# Substitutions in a minibinder against an actinomycete carrier domain-containing protein

The starting design is a helical minibinder of 78 residues, modelled with its second and third helices against a largely helical surface of a carrier domain-containing protein from Actinomycetes.

Target sequence: MANSLSRDRLRSDIAGILGEDPTTISDDENLIDRGLDSIRLLMLTTRWQNDGFDIGFLDLADEPTIAAWAELTR

Starting design: SKKEKARELVKELLKEVKEELEDESEEYKKIFEILEKVLNDENASIRELKKALRGIRLIGLEEGEYEVAYDKFKKIVQ

Here is the predicted structure of the unmutated complex.
Amino acid sequence: MANSLSRDRLRSDIAGILGEDPTTISDDENLIDRGLDSIRLLMLTTRWQNDGFDIGFLDLADEPTIAAWAELTR
Amino acid sequence: SKKEKARELVKELLKEVKEELEDESEEYKKIFEILEKVLNDENASIRELKKALRGIRLIGLEEGEYEVAYDKFKKIVQ
């Protein structure tokens, strides 16, 4: 059973909430600089928590990159 | 204590942001609840208080305001 939030899942969900092509988002870029505001960040954390991932809004705000977020659920 | 001074700094900043925010959606209310839960938890660590400070930045702080607040936080805990 896969309980980690994969980089592919992260990229897909982030791209969807931003309305962008997932291939344009690098793993190391600052997602807040990309336009991921507090409401969108809350929406992502709620979605991921509902799917059973132990990941919180404040954890995501700390280092807002796909690479950092992939490590939170490992 | 250093932790209590840091907590009060972050609480005061949150109060100011809440007062300045004119339009409170249900999403903002949930974000405020998350932040308040940390700030009212007597067992919250300095690290958790710092995460709360970073979370407040996302609600509406200007870049210079965040830098000033973060510098104050650092002085208190160091």

On binder helix 2, Glu27, Tyr28, Lys30, Ile31 and Ile34 cover a mostly nonpolar patch formed by target Ser38, Ile39, Leu42, Phe57 and Leu58. On helix 3, binder Lys51 and Arg54 form salt bridges with target Asp59 and Asp62, respectively, while the binder's own Leu58 rests against target Ile32 and Ala61.

All structures and effects described here are computed predictions, untested by experiment. Each step modifies the baseline, meaning the best design so far, and is compared with it.

## Step 1: K30L

K30L, in binder helix 2, leaves predicted affinity about the same. Leucine lies against target Leu42 as lysine does, and binder Val38 gains a contact with target Leu58. The hydrocarbon portion of lysine may already supply the packing that is useful here. The baseline keeps Lys30.

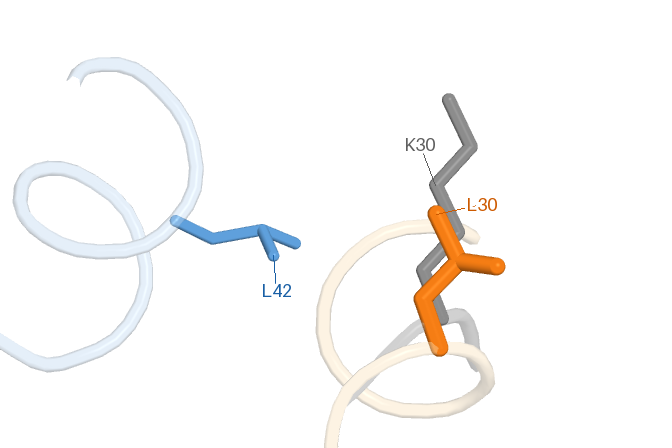
K30L is shown beside target Leu42, with the old side chain in gray, the new one in orange and the target in blue. Only one of the repeated predictions is pictured each time, with dashes for its possible hydrogen bonds; the text follows the consensus of the predictions, so the two can differ.

## Step 2: I34D

I34D, also in helix 2, is predicted to weaken binding. Binder Ile34 sits against target Phe57 and Leu58, whereas the aspartate variant cannot be placed reliably on the target. A likely reason is the cost of putting a charge against these hydrophobic side chains. Ile34 is retained.

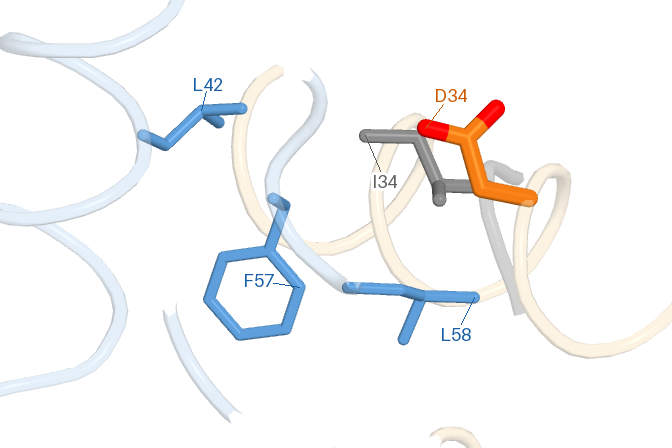
I34D is shown with target Leu42, Phe57 and Leu58.

## Step 3: R47K

With R47K, in helix 3, predicted affinity is essentially unchanged. Binder Arg47 only grazes target Asp62, and lysine keeps the positive charge but makes no persistent target contact. Losing so marginal an interaction appears to cost little, and the baseline stands.

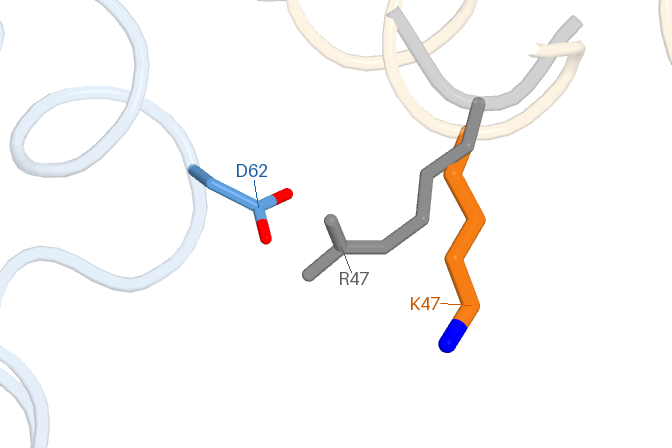
R47K is shown with target Asp62.

## Step 4: R47E

The charge reversal R47E has no appreciable effect on predicted affinity. Glutamate loses arginine's faint contact with target Asp62 and forms no stable replacement. It presumably stays far enough from that carboxylate to avoid much repulsion. The substitution is not kept.

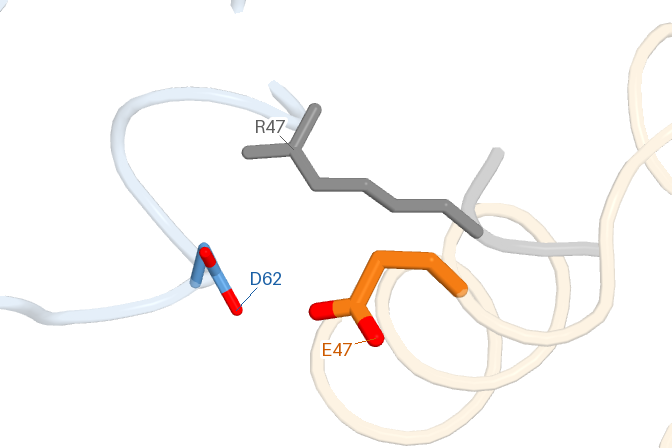
R47E is shown with target Asp62.

## Step 5: K30Q

The K30Q variant is predicted to bind about as tightly as the baseline. Glutamine preserves the contact with target Leu42, and binder Val38 again reaches target Leu58. Charged, nonpolar and neutral polar side chains thus fare alike, suggesting a partly exposed position with loose requirements. Binder Lys30 stays.

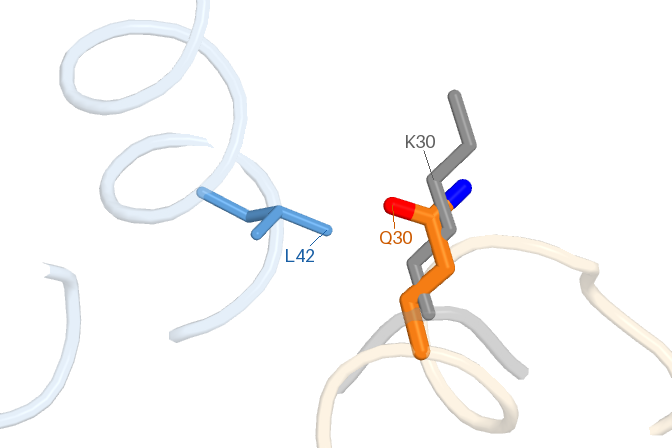
K30Q is shown with target Leu42.

## Step 6: E27M

E27M, in helix 2, leaves predicted affinity at a similar level. Methionine retains glutamate's contacts with target Ile39 and Leu42 and extends to target Met43. Although a nonpolar side chain suits these neighbours, the added contact brings no evident benefit, and the baseline keeps Glu27.

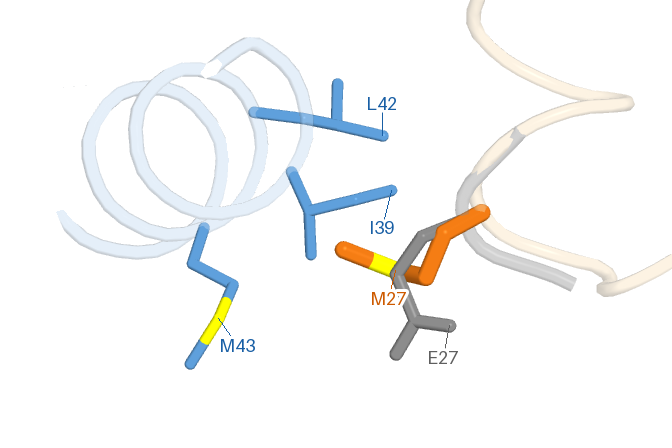
E27M is shown with target Ile39, Leu42 and Met43.

## Step 7: I34N

Predicted affinity decreases with I34N. Isoleucine's packing against target Phe57 and Leu58 gives way to an uncertain binding arrangement. Because neutral asparagine and charged aspartate both fare worse, the loss of hydrophobic surface is a more plausible explanation than charge alone. Binder Ile34 remains.

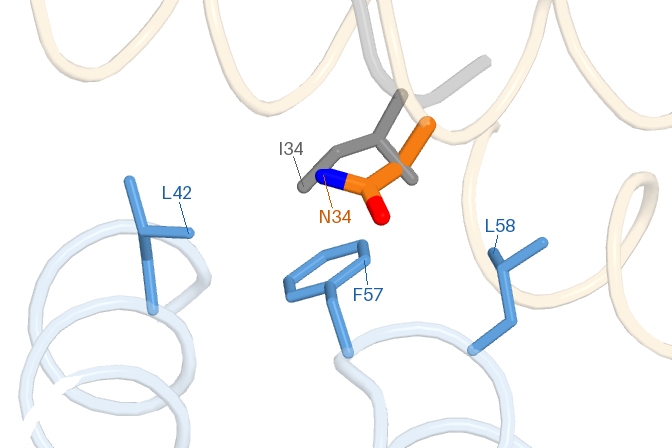
I34N is shown with target Leu42, Phe57 and Leu58.

## Step 8: R54Q

R54Q, in helix 3, makes little difference to predicted affinity. Glutamine still lies against target Asp62 but cannot form arginine's salt bridge. That ion pair may offer little net gain, as is common when water competes for both charges. The baseline is unchanged.

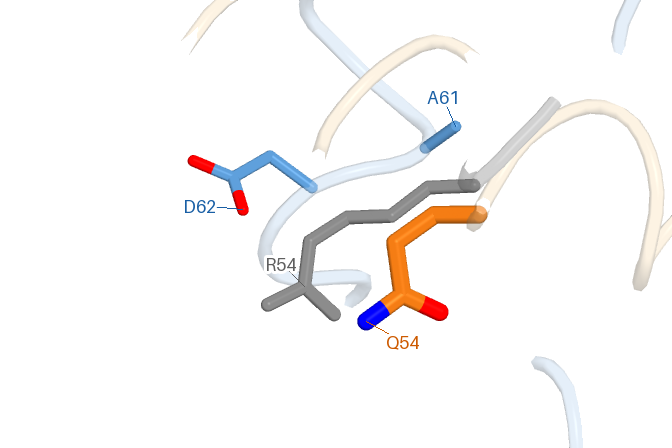
R54Q is shown with target Ala61 and Asp62.

## Step 9: R54L

Predicted affinity holds roughly steady with R54L. Leucine gives up the salt bridge, stays in contact with target Asp62 and also touches target Ala61. Together with the glutamine result, this suggests that binder position 54 does not need a positive charge. Leucine is not carried forward.

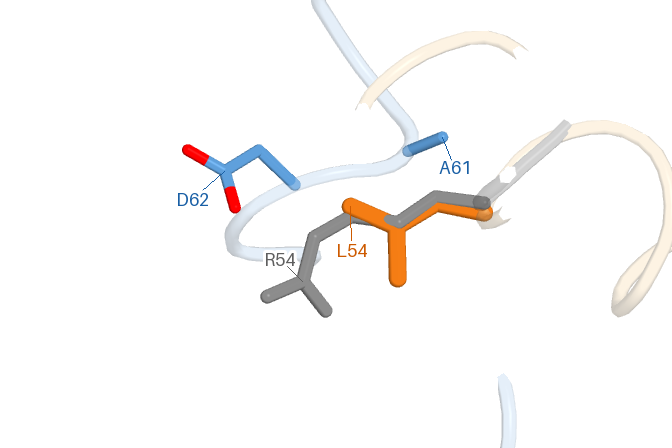
R54L is shown with target Ala61 and Asp62.

## Step 10: R47H

R47H is predicted neither to strengthen nor to weaken binding appreciably. Histidine, like arginine, makes only glancing contact with target Asp62, so its ring appears to add nothing to the interface. The baseline keeps Arg47.

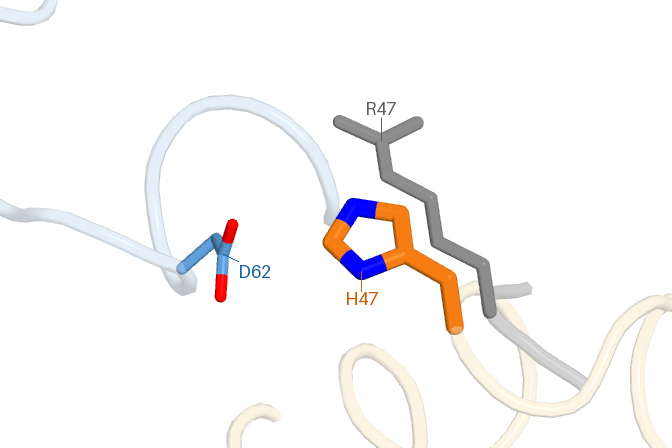
R47H is shown with target Asp62.

## Step 11: R47G

With R47G, predicted affinity is again about the same. Removing the side chain ends the marginal contact with target Asp62. The tolerance of lysine, glutamate, histidine and even glycine suggests that binder position 47 contributes little to the interface. The baseline stands.

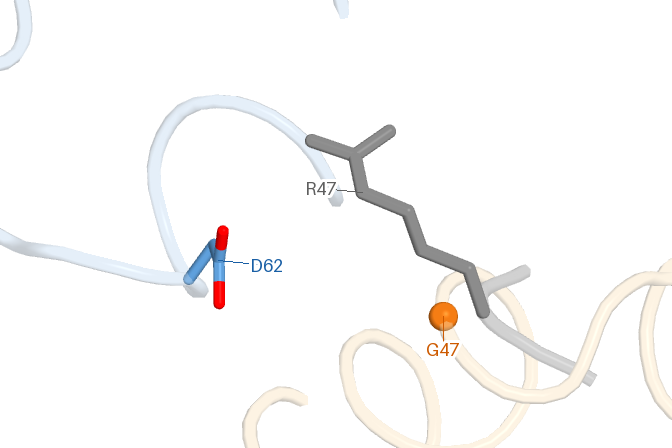
R47G is shown with target Asp62.

## Step 12: L58W

L58W, in binder helix 3, is predicted to strengthen binding. Leucine reaches only target Ile32 and Ala61. Tryptophan keeps these contacts, adds target Leu36, Asp37, Ser38, Leu41 and Pro64, and forms a hydrogen bond to the backbone of target Ala61.

The large indole ring probably fills a recess between the target's helices and loops that leucine leaves partly empty. It offers both a broad nonpolar face and an NH group able to pair with a backbone carbonyl. This variant becomes the baseline.

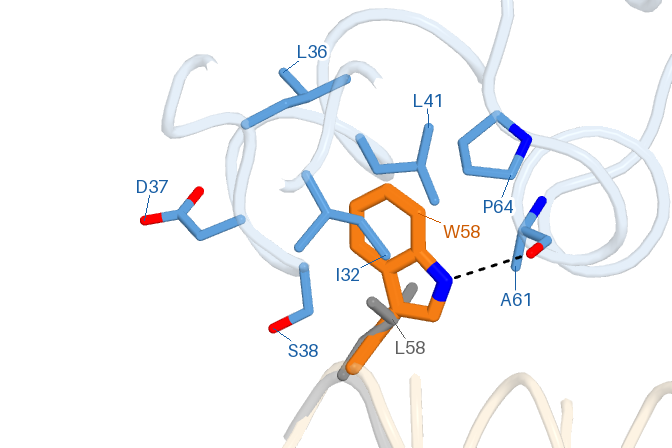
L58W is shown with target Ile32, Leu36, Asp37, Ser38, Leu41, Ala61 and Pro64.

## Step 13: Y28H and I59A

Combining Y28H in helix 2 with I59A in helix 3 gives a much lower predicted affinity. Histidine contacts target Ile39 as tyrosine does, and alanine, like isoleucine, merely brushes target Ser38. The contacts therefore do not explain the loss, and neither substitution can be singled out. Both are discarded.

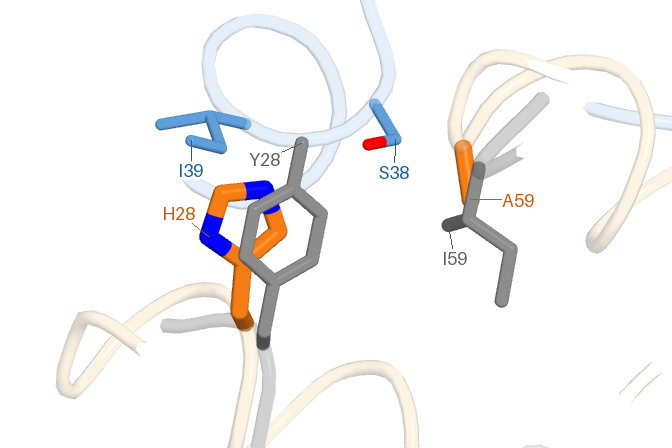
Y28H and I59A are shown with target Ser38 and Ile39.

## Step 14: K51F

The K51F variant, altered in helix 3, is predicted to bind far more weakly. In the baseline, binder Lys51 forms a salt bridge with target Asp59 and lies against target Asp62. With phenylalanine, no dependable model of the complex emerges. An aromatic ring probably suits this acidic patch poorly, adding bulk while removing the complementary charge. Lys51 is retained.

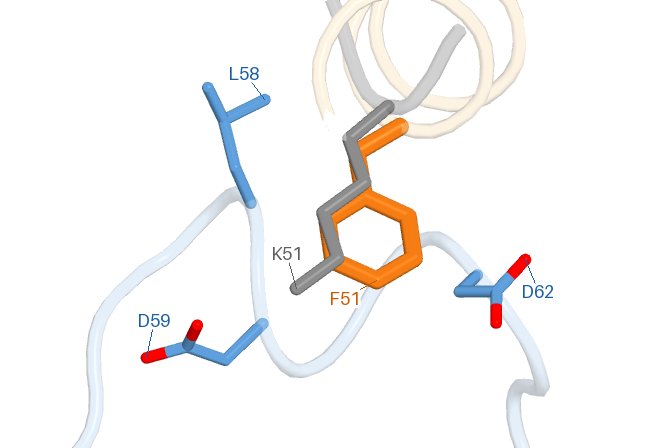
K51F is shown with target Leu58, Asp59 and Asp62.

## Step 15: Y28E

Y28E leaves predicted affinity largely unchanged. Glutamate loses tyrosine's contact with target Ile39, while binder Arg57 gains hydrogen bonds to the backbone of target Ala61 and Asp62, which may compensate. The tyrosine thus appears replaceable. This hints that I59A contributes to the loss in step 13, although a penalty specific to histidine remains possible. The baseline keeps Tyr28.

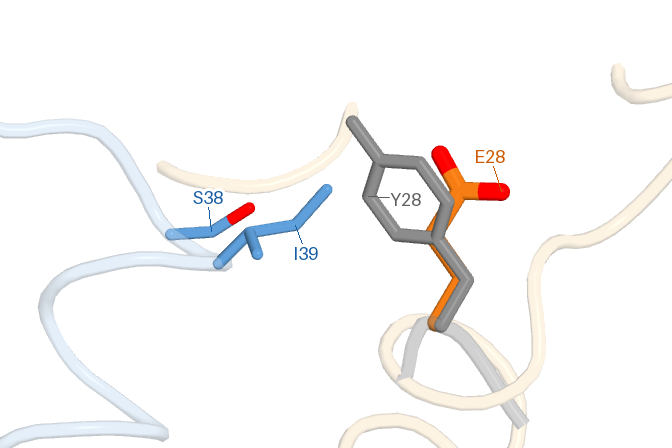
Y28E is shown with target Ser38 and Ile39.

## Step 16: I31F and W58M

Predicted affinity decreases sharply when I31F in helix 2 accompanies W58M in helix 3. In the baseline, binder Ile31 nestles against target Ser38, Leu42 and Phe57, and binder Trp58 occupies the neighbouring recess. The variant has no well-defined position on the target. Phenylalanine may crowd its site, and methionine lacks the indole's breadth and NH donor, but their effects cannot be separated. Neither is kept.

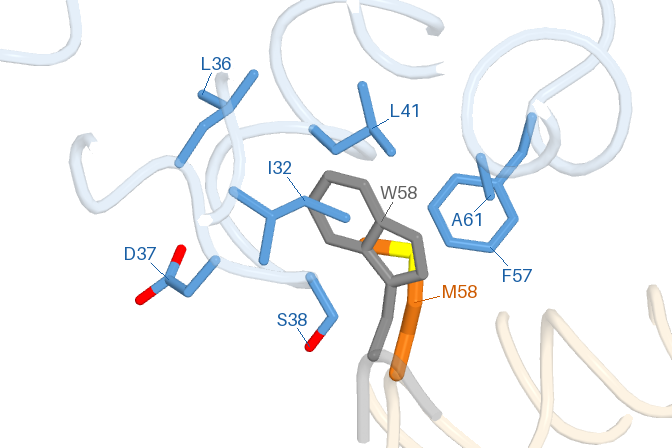
W58M is shown with target Ile32, Leu36, Asp37, Ser38, Leu41, Phe57 and Ala61.

## Step 17: R54N

Predicted affinity increases with R54N. Asparagine remains against target Asp62 and replaces the salt bridge with hydrogen bonds to both its side chain and its backbone. Elsewhere, binder Lys50 forms a salt bridge with target Asp62, and binder Trp58 gains contact with target Trp69.

Since glutamine and leucine bring no gain here, the benefit plausibly reflects the geometry of the short amide more than the removal of arginine. Those variants lack Trp58, however, so the comparison is imperfect. R54N joins the baseline.

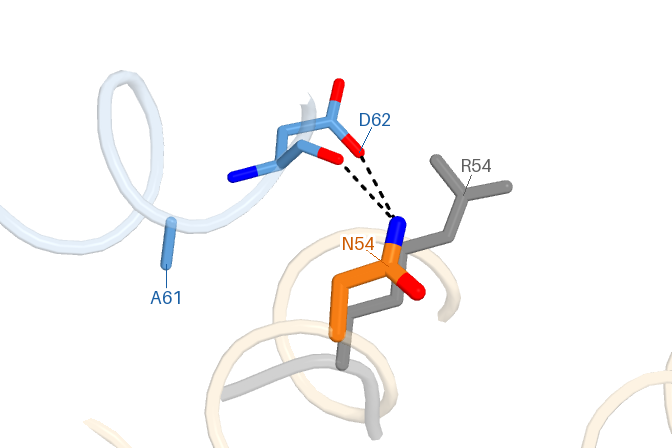
R54N is shown with target Ala61 and Asp62.

## Step 18: E22G and G55A

With E22G in a loop and G55A in helix 3, the design is predicted to bind more tightly. Binder position 22 has no lasting target contact before or after. Binder Ala55 keeps glycine's light contacts with target Leu58 and Ala61 and also grazes target Phe57. On helix 2, binder Ile31 gains contact with target Ile39, while binder Glu27 loses its contacts with target Ile39 and Leu42.

Alanine may stabilize the helix or fill a small gap, and glycine may let the loop relax, but neither can be credited alone. Both are carried forward.

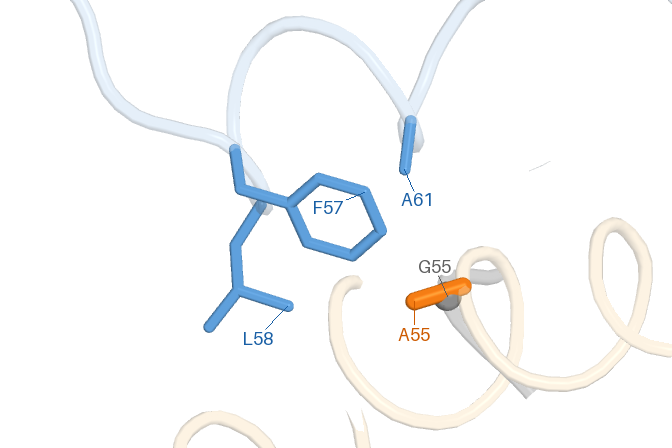
G55A is shown with target Phe57, Leu58 and Ala61.

## The design with E22G, R54N, G55A and L58W

The best design overall combines these four substitutions. Its predicted affinity is much higher than that of the starting design, and its interface is modelled with confidence.

Final sequence: SKKEKARELVKELLKEVKEELGDESEEYKKIFEILEKVLNDENASIRELKKALNAIRWIGLEEGEYEVAYDKFKKIVQ

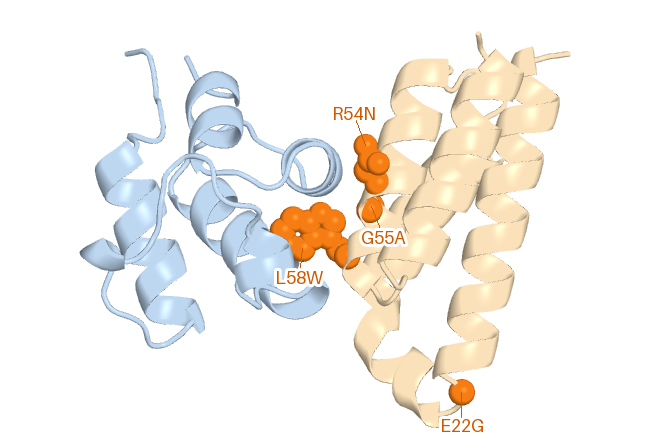
The whole final complex is shown with the target in pale blue, the binder in pale orange and the side chains that differ from the start as orange spheres.

## What this target wants from a binder

The predictions favor a hydrophobic interface bordered by polar partners for the target's aspartates. At binder position 58, they favor tryptophan, which spans the recess around target Ile32, Leu41, Pro64 and Trp69 and hydrogen-bonds to the backbone of target Ala61. Isoleucines at binder positions 31 and 34 cover the patch around target Leu42, Phe57 and Leu58, with the more direct evidence at position 34.

Along the acidic edge, the favored arrangement pairs binder Lys51 with target Asp59, and binder Asn54 and Lys50 with target Asp62. Binder Gly22 and Ala55 are favored as a pair, while positions 27, 30 and 47 are indifferent to the substitutions tried.

The predictions argue against small polar or acidic residues at binder position 34, phenylalanine in place of Lys51, and the combinations Y28H with I59A and I31F with W58M.